Designing a minibinder against Leuconostoc type I restriction endonuclease subunit R

The target is subunit R of a type I restriction endonuclease from Leuconostoc.

Target sequence: MDENITPENQELIDRANIETKQKNWHDAAETLATLYEKMQTFKVNYRLVTALFMDEQYQLASSYADDFLLEYLDDESNFRMIVALAVQNQNFVYAQQLAVLWDDLDVVDEVLKEIRQAEERAQENMKATLDTIARQFYHMSDYDLLAQRDRYESARHLPVAQFVVGAKFLLVDPYALPIIRATLLEDLQKLQIDGIVKYRWLDDEIYEIQLSDVMPLTSSAVFEAAAATLESRLGQEDPIALEMLAHQMRIELTLLYPRVDIAITDIEEWVDSSIAHYYGRSKPDEPENQRQWHEKINALTESFFEN

Starting binder sequence: MTIEEREEKEEMKELVEELIKILIKNNINNKYTYYFIIYFYFFDPDSIDDILFFIYPFLPIIIKYFIEKKK

Predicted structure:
Amino acid sequence: MDENITPENQELIDRANIETKQKNWHDAAETLATLYEKMQTFKVNYRLVTALFMDEQYQLASSYADDFLLEYLDDESNFRMIVALAVQNQNFVYAQQLAVLWDDLDVVDEVLKEIRQAEERAQENMKATLDTIARQFYHMSDYDLLAQRDRYESARHLPVAQFVVGAKFLLVDPYALPIIRATLLEDLQKLQIDGIVKYRWLDDEIYEIQLSDVMPLTSSAVFEAAAATLESRLGQEDPIALEMLAHQMRIELTLLYPRVDIAITDIEEWVDSSIAHYYGRSKPDEPENQRQWHEKINALTESFFEN
Amino acid sequence: MTIEEREEKEEMKELVEELIKILIKNNINNKYTYYFIIYFYFFDPDSIDDILFFIYPFLPIIIKYFIEKKK
């Protein structure tokens, strides 16, 4: 127990200890959530997640665990708990994406077998539902933005093998939203799917992508440089613009994934141009290639909302 | 974030989804609106404040829509 805890926080800790000992998991979770508001440490997070797990609030437990994902990955027992949470939420895609982050391949193989067994139970118990989800996923491209997004999110509950089949089909579909094609490519990378996939990129050409050669976008140097540049330019000056442009940047880089370097050769200049345009200013010294990609992405995002 | 705040975030997301339908129906033609809608649907907002922050520029349109709907 930490020595510099306020009397109020110590009272919450004492109450949570009693509730935990009594196995009153609902009350323990409420007390620990109140404590977590004041003390956002891994120790409190772990207790909160455990209480929520025992109270069968698996979705809340998983969302809190994501706050400290790296810390959960430092211990095998904790790692297994967050994978079990994903399985309990029937998020099999996320469960495998978590499982493959562990560094001991024997443990990964064991956890993957547990995921496969859970998928088999879901297939036996929920066959009609999973068949509907799979069909809607495979045929999502004829629907509007909202429907495609909903069908993508539902597809994350499919057995991973079915998700992979549908994703590979959609990666080349010219009528699937490009944001969904990029997200599916990143999902396959995070699943550590072996081999080469065909991918329709923004230029409408199909490329062969070796999945082991790509990284998740948010772990890439270009993403980190974009975020740092925005914070440097706007963090003190205009936090409204910072948030708007951070969201714009995330979408632009996702659309350009995995071939970001084709469009963006100077990420700081890309960000500075975006800032200038936000304030209604010109940026005439921006490289012509980058300016053309800005215009292409703007037109593309507008087209998502056409009748 | 407390359990109550996470529940409020989920309720606010439902409200924002209805709001997005209104914006799409009214053909709001602003590229930052398009980026907001795409971001909201494909990337989870970090907090309730982030959600409210994005709604703010559209409040006049929202208020007008609900005033006219109640007639």

All structures and binding changes described here are computed predictions, not measurements.

The first candidate carries P57V, in the binder's third helix. Next to the starting design, it is predicted to bind the target better. Neither proline nor valine makes a lasting target contact here, but binder Phe36 gains packing against target Met244 and His247, while binder Phe54 loses Met244. Proline interrupts helical hydrogen bonding, so replacing it may help by steadying the helix. P57V is carried forward.

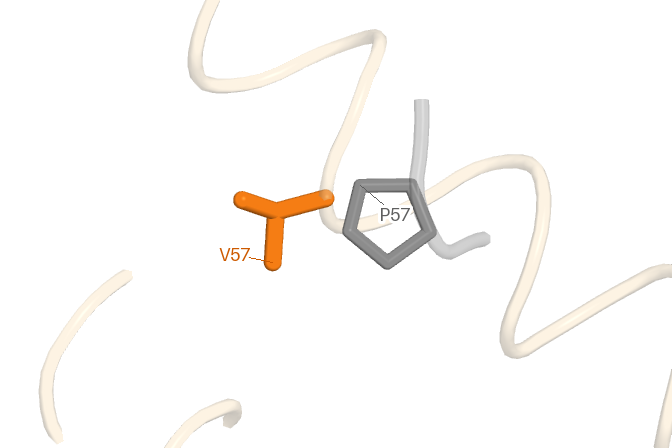
P57V, with no target residue near enough to draw; in close-ups the old side chain is gray, the new one orange and target residues blue. Here and below, any dashes link polar atoms that lie close in one sampled model; a bond that most other predictions lack is treated as absent in the text.

The next candidate combines E5I in the first helix with Y41Q in the second. Its affinity is estimated to be far lower than that of the best design so far, and no reliable bound arrangement emerges. E5I removes a negative charge near target Glu37, which should relieve repulsion, whereas Y41Q puts a polar amide where a ring lay against target Leu146. The lost ring is the likelier cause, though the pair cannot be separated. Neither is kept.

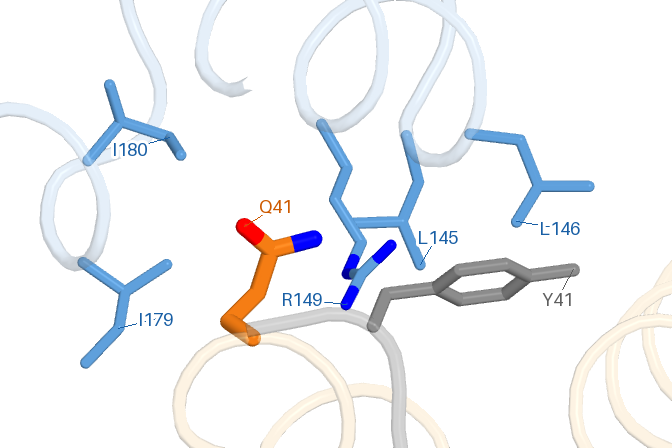
Y41Q with target Leu145, Leu146, Arg149, Ile179 and Ile180.

Y35L, Y39W and F42R all alter the second helix. Their expected effect on affinity is strongly detrimental, and the binder cannot be placed with confidence. Binder Tyr35 and Tyr39 previously both touched target Ile251, while binder Phe42 lay against target Leu145, Arg149, Ile179 and Ile180. Arginine would bring positive charge into a greasy patch that already holds one, and tryptophan may be too bulky. The set is dropped.

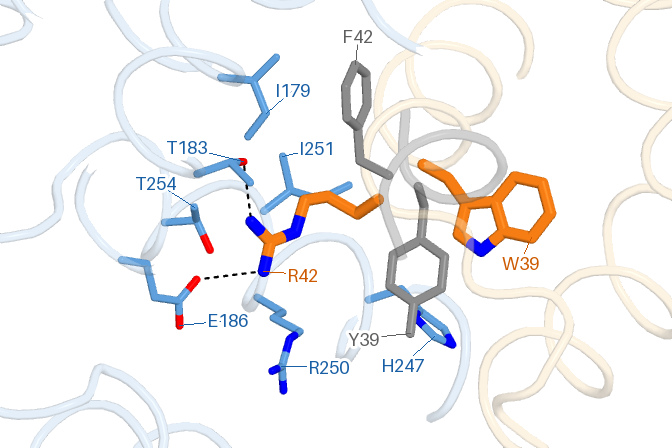
F42R and Y39W with target residues including Ile179, His247, Arg250 and Ile251.

Taken alone, Y35L has a detrimental effect on predicted binding. Leucine still reaches target Gln248, Ile251 and Thr301, but gives up the packing on Glu252 and the hydrogen bond to Asn298. Tyrosine's length and hydroxyl group both seem useful, and it stays. This milder loss suggests that Y39W, F42R or both contributed to the previous result.

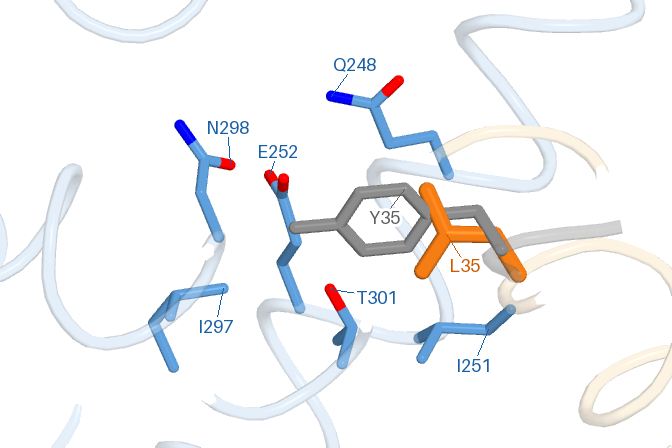
Y35L with target Gln248, Ile251, Glu252, Ile297, Asn298 and Thr301.

I24T lies in the first helix. Compared with the best design so far, this candidate is modelled to bind better. Neither side chain touches the target consistently in this comparison, and binder Arg6 loses a hydrogen bond to target Ser63, so the contacts do not explain the gain. I24T is kept.

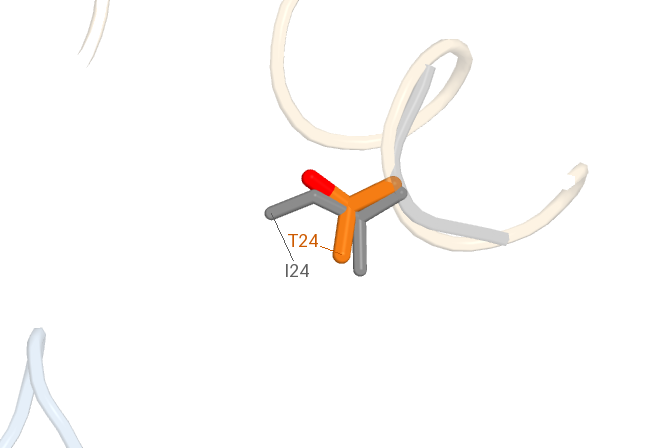
I24T, with no target residue close enough to show.

With Y39E, estimated affinity falls far below that of the best design so far, and no dependable complex is obtained. The binder's tyrosine rested against target His247, Arg250 and Ile251. Glutamate might seem a natural partner for arginine, but this surface appears to favor a broad ring that covers its side chains over a charge that is costly to bury. Tyr39 is retained.

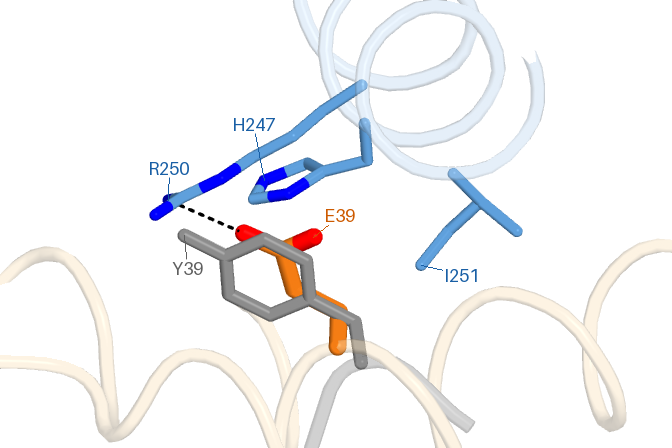
Y39E with target His247, Arg250 and Ile251.

Another candidate joins Y34F and Y39F with F53L in the third helix. The computed effect on affinity is severely detrimental, leaving the binding mode uncertain. Hydroxyl groups disappear from binder Tyr39 and from Tyr34, which lay against target Glu302 and Phe305. Binder position 53 loses the ring that covered target Ile240, Glu243 and Met244. Conservative mutations can thus be costly together, although none can be singled out here. All are discarded.

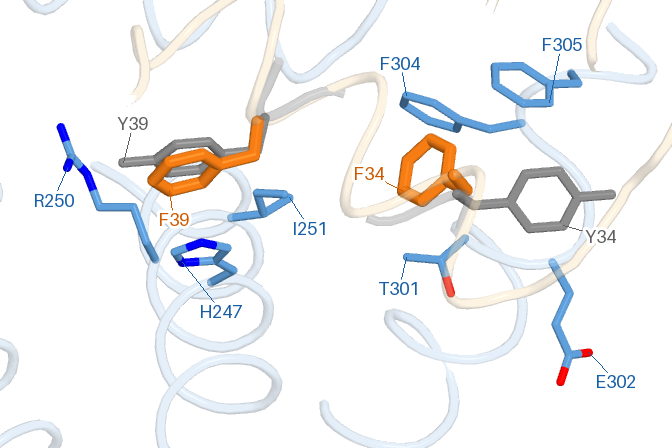
Y34F and Y39F with target residues including His247, Arg250, Glu302 and Phe305.

L52K and F54M both sit in the third helix, and their predicted effect on binding is favorable. Position 52 has no persistent target contact before or after, and Met54 gives up phenylalanine's contact with target His247. Elsewhere, binder Val57 gains packing on target Met244, and binder Phe43 on target Ile179. Flexible methionine may let the helices settle differently, and lysine may suit an exposed site, but neither is tested alone. Both are carried forward.

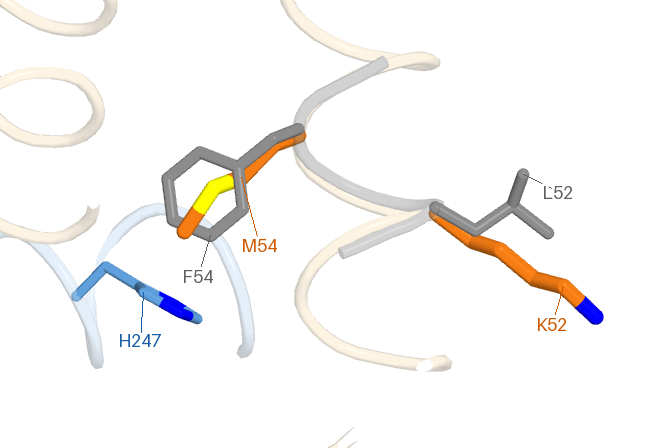
F54M and L52K with target His247.

The next candidate carries I20T in the first helix, along with Y34M and Y39A. Beside the best design so far, it is predicted to bind much worse. The binder shifts on the target: its Met34 keeps target Phe305 but loses Glu302, and its Ala39 no longer reaches target Arg250. Lost aromatic surface may matter, but so may I20T, despite making no regular target contact. None is adopted.

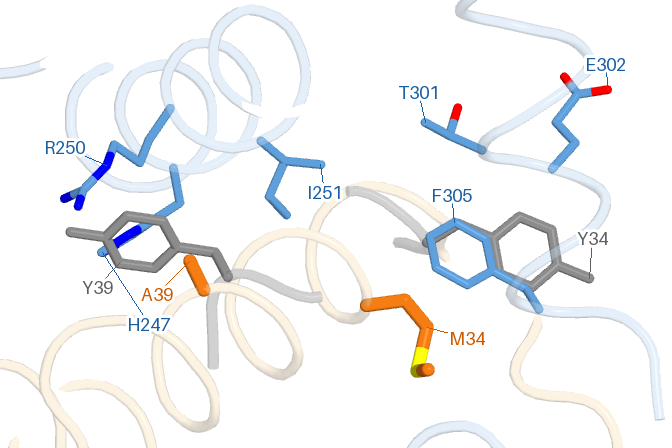
Y39A and Y34M with target His247, Arg250, Ile251, Thr301, Glu302 and Phe305.

Y32P falls near the start of the second helix. Its estimated affinity is far lower than that of the best design so far, with no convincing placement on the target. The tyrosine packed against target Met244 and Tyr278. Proline removes that aromatic surface and may also distort the backbone, so Tyr32 stays.

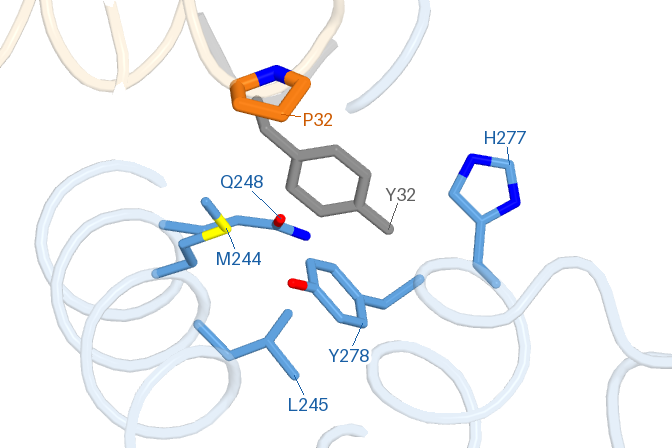
Y32P with target Met244, Leu245, Gln248, His277 and Tyr278.

For I37V in the second helix with I63E in the third, the expected effect on affinity is strongly detrimental. Binder Ile37 packed on target Phe305, whereas the shorter valine only grazes Phe305 and Leu145. Binder Tyr35 also trades its hydrogen bond to target Asn298 for one to Glu252. Position 63 has no stable target contact, but a charge there could disturb the binder's own packing. Either mutation could be responsible, and both are dropped.

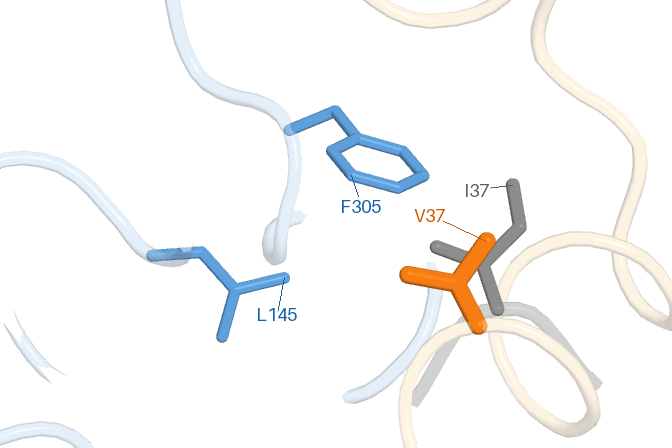
I37V with target Leu145 and Phe305.

The modelled effect of M54L on binding is detrimental. Neither residue holds a target contact, yet binder Ile38 loses its packing on target Ile179, and binder Tyr39 on target Ile251. Branched leucine may support the second helix less well than the more adaptable methionine, which is retained.

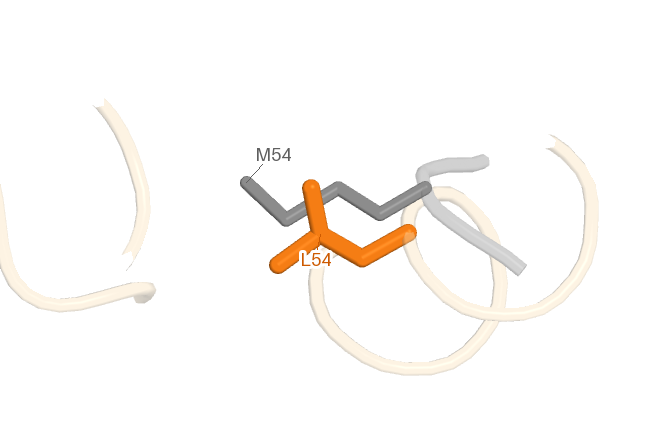
M54L, with no target residue within drawing range.

K31L and Y34M come together in the second helix. Relative to the best design so far, this candidate is predicted to bind far worse. Leu31 keeps target Asn298 and adds Thr301 and Glu302, while Met34 keeps target Glu302 and Phe305 and adds Thr301. However, binder Tyr35, Ile38 and Tyr39 lose packing on target Ile297, Thr301 and Ile251, respectively. New contacts at the end of the helix may come at the expense of its middle. The pair is rejected.

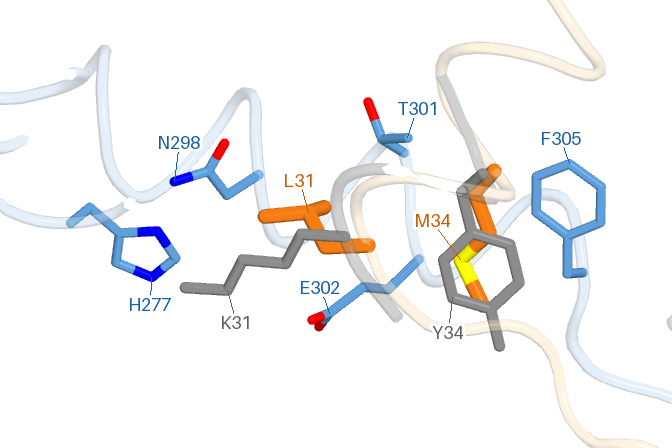
K31L and Y34M with target His277, Asn298, Thr301, Glu302 and Phe305.

With I20T alone, affinity is estimated to be far below that of the best design so far. Neither side chain engages the target steadily, but binder Tyr35 loses target Ile297 and binder Val57 loses target Met244. Ile20 may brace the binder's core in a way polar threonine cannot, and it stays. This mutation could also account for much of the earlier loss seen with Y34M and Y39A.

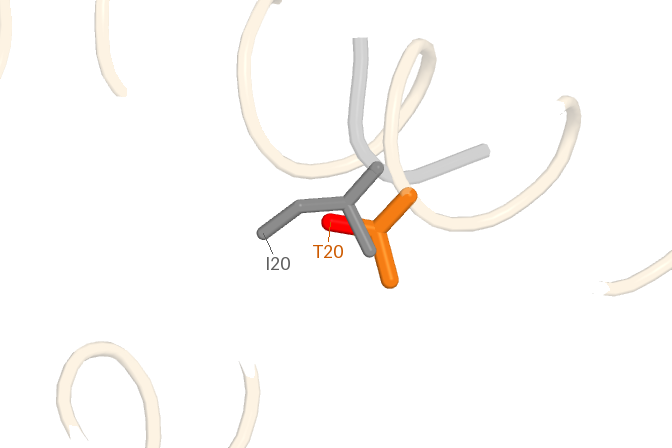
I20T, with no target residue near enough to appear.

Y34L, F36Q and I38L reshape the second helix, and their expected effect on affinity is beneficial. Leu34 preserves the contacts with target Glu302 and Phe305. Gln36 packs on target Met244 and His247 as phenylalanine did, and adds hydrogen bonds to His247 and the backbone of Met244. Leu38 loses target Ile179 but keeps Ile251, Thr301, Phe304 and Phe305. The added hydrogen bonds are a plausible source of the gain, though no candidate isolates them. All three mutations are kept.

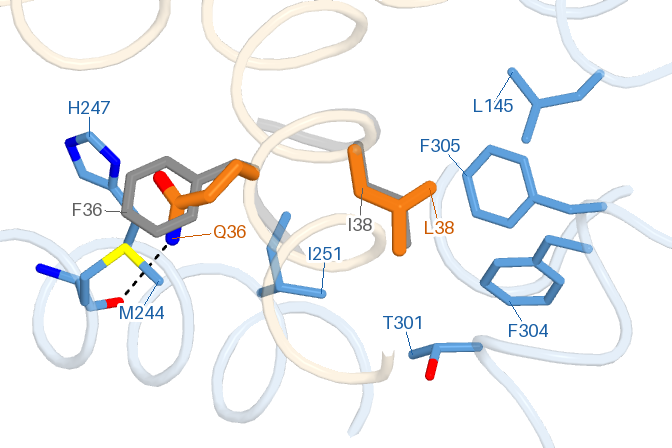
I38L and F36Q with target residues including Met244, His247, Ile251, Phe304 and Phe305.

This candidate is the best overall and is predicted to bind far better than the starting design. It carries I24T, Y34L, F36Q, I38L, L52K, F54M and P57V.

Final binder sequence: MTIEEREEKEEMKELVEELIKILTKNNINNKYTLYQILYFYFFDPDSIDDIKFMIYVFLPIIIKYFIEKKK

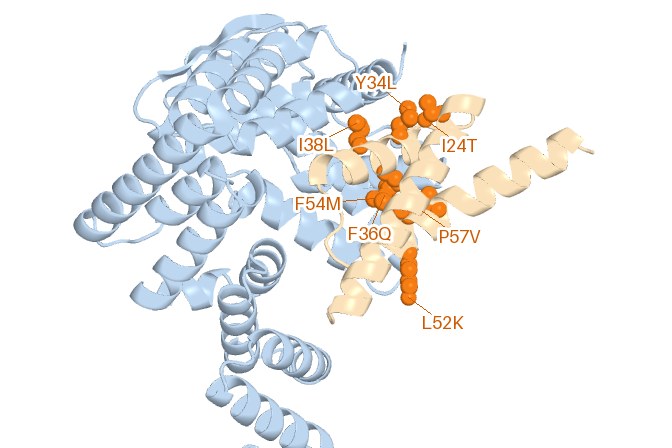
The final complex, with the target pale blue, the binder pale orange and side chains that differ from the start as orange spheres.

The predictions favor a binder whose second helix presents a largely aromatic and hydrophobic face. Binder Tyr32 meets target Met244 and Tyr278, Tyr35 packs on target Ile251 and hydrogen-bonds to Asn298, and Tyr39 covers target His247 and Arg250. Rings at binder positions 41 to 43 extend this face over target Leu146, Arg149, Ile179 and Thr254. Aliphatic side chains at positions 34, 37 and 38 gather around target Phe305, while glutamine at 36 supplies hydrogen bonds. From the third helix, Phe53 and Val57 cover target Met244.

Away from direct contact, the predictions favor isoleucine at binder position 20, threonine at 24 and methionine over leucine at 54. They disfavor proline at 32 or 57, leucine at 35 and glutamate at 39. Less certainly, since these mutations come only in combinations, they also argue against shortening Ile37 or replacing the rings at 41 and 42 with polar or charged side chains.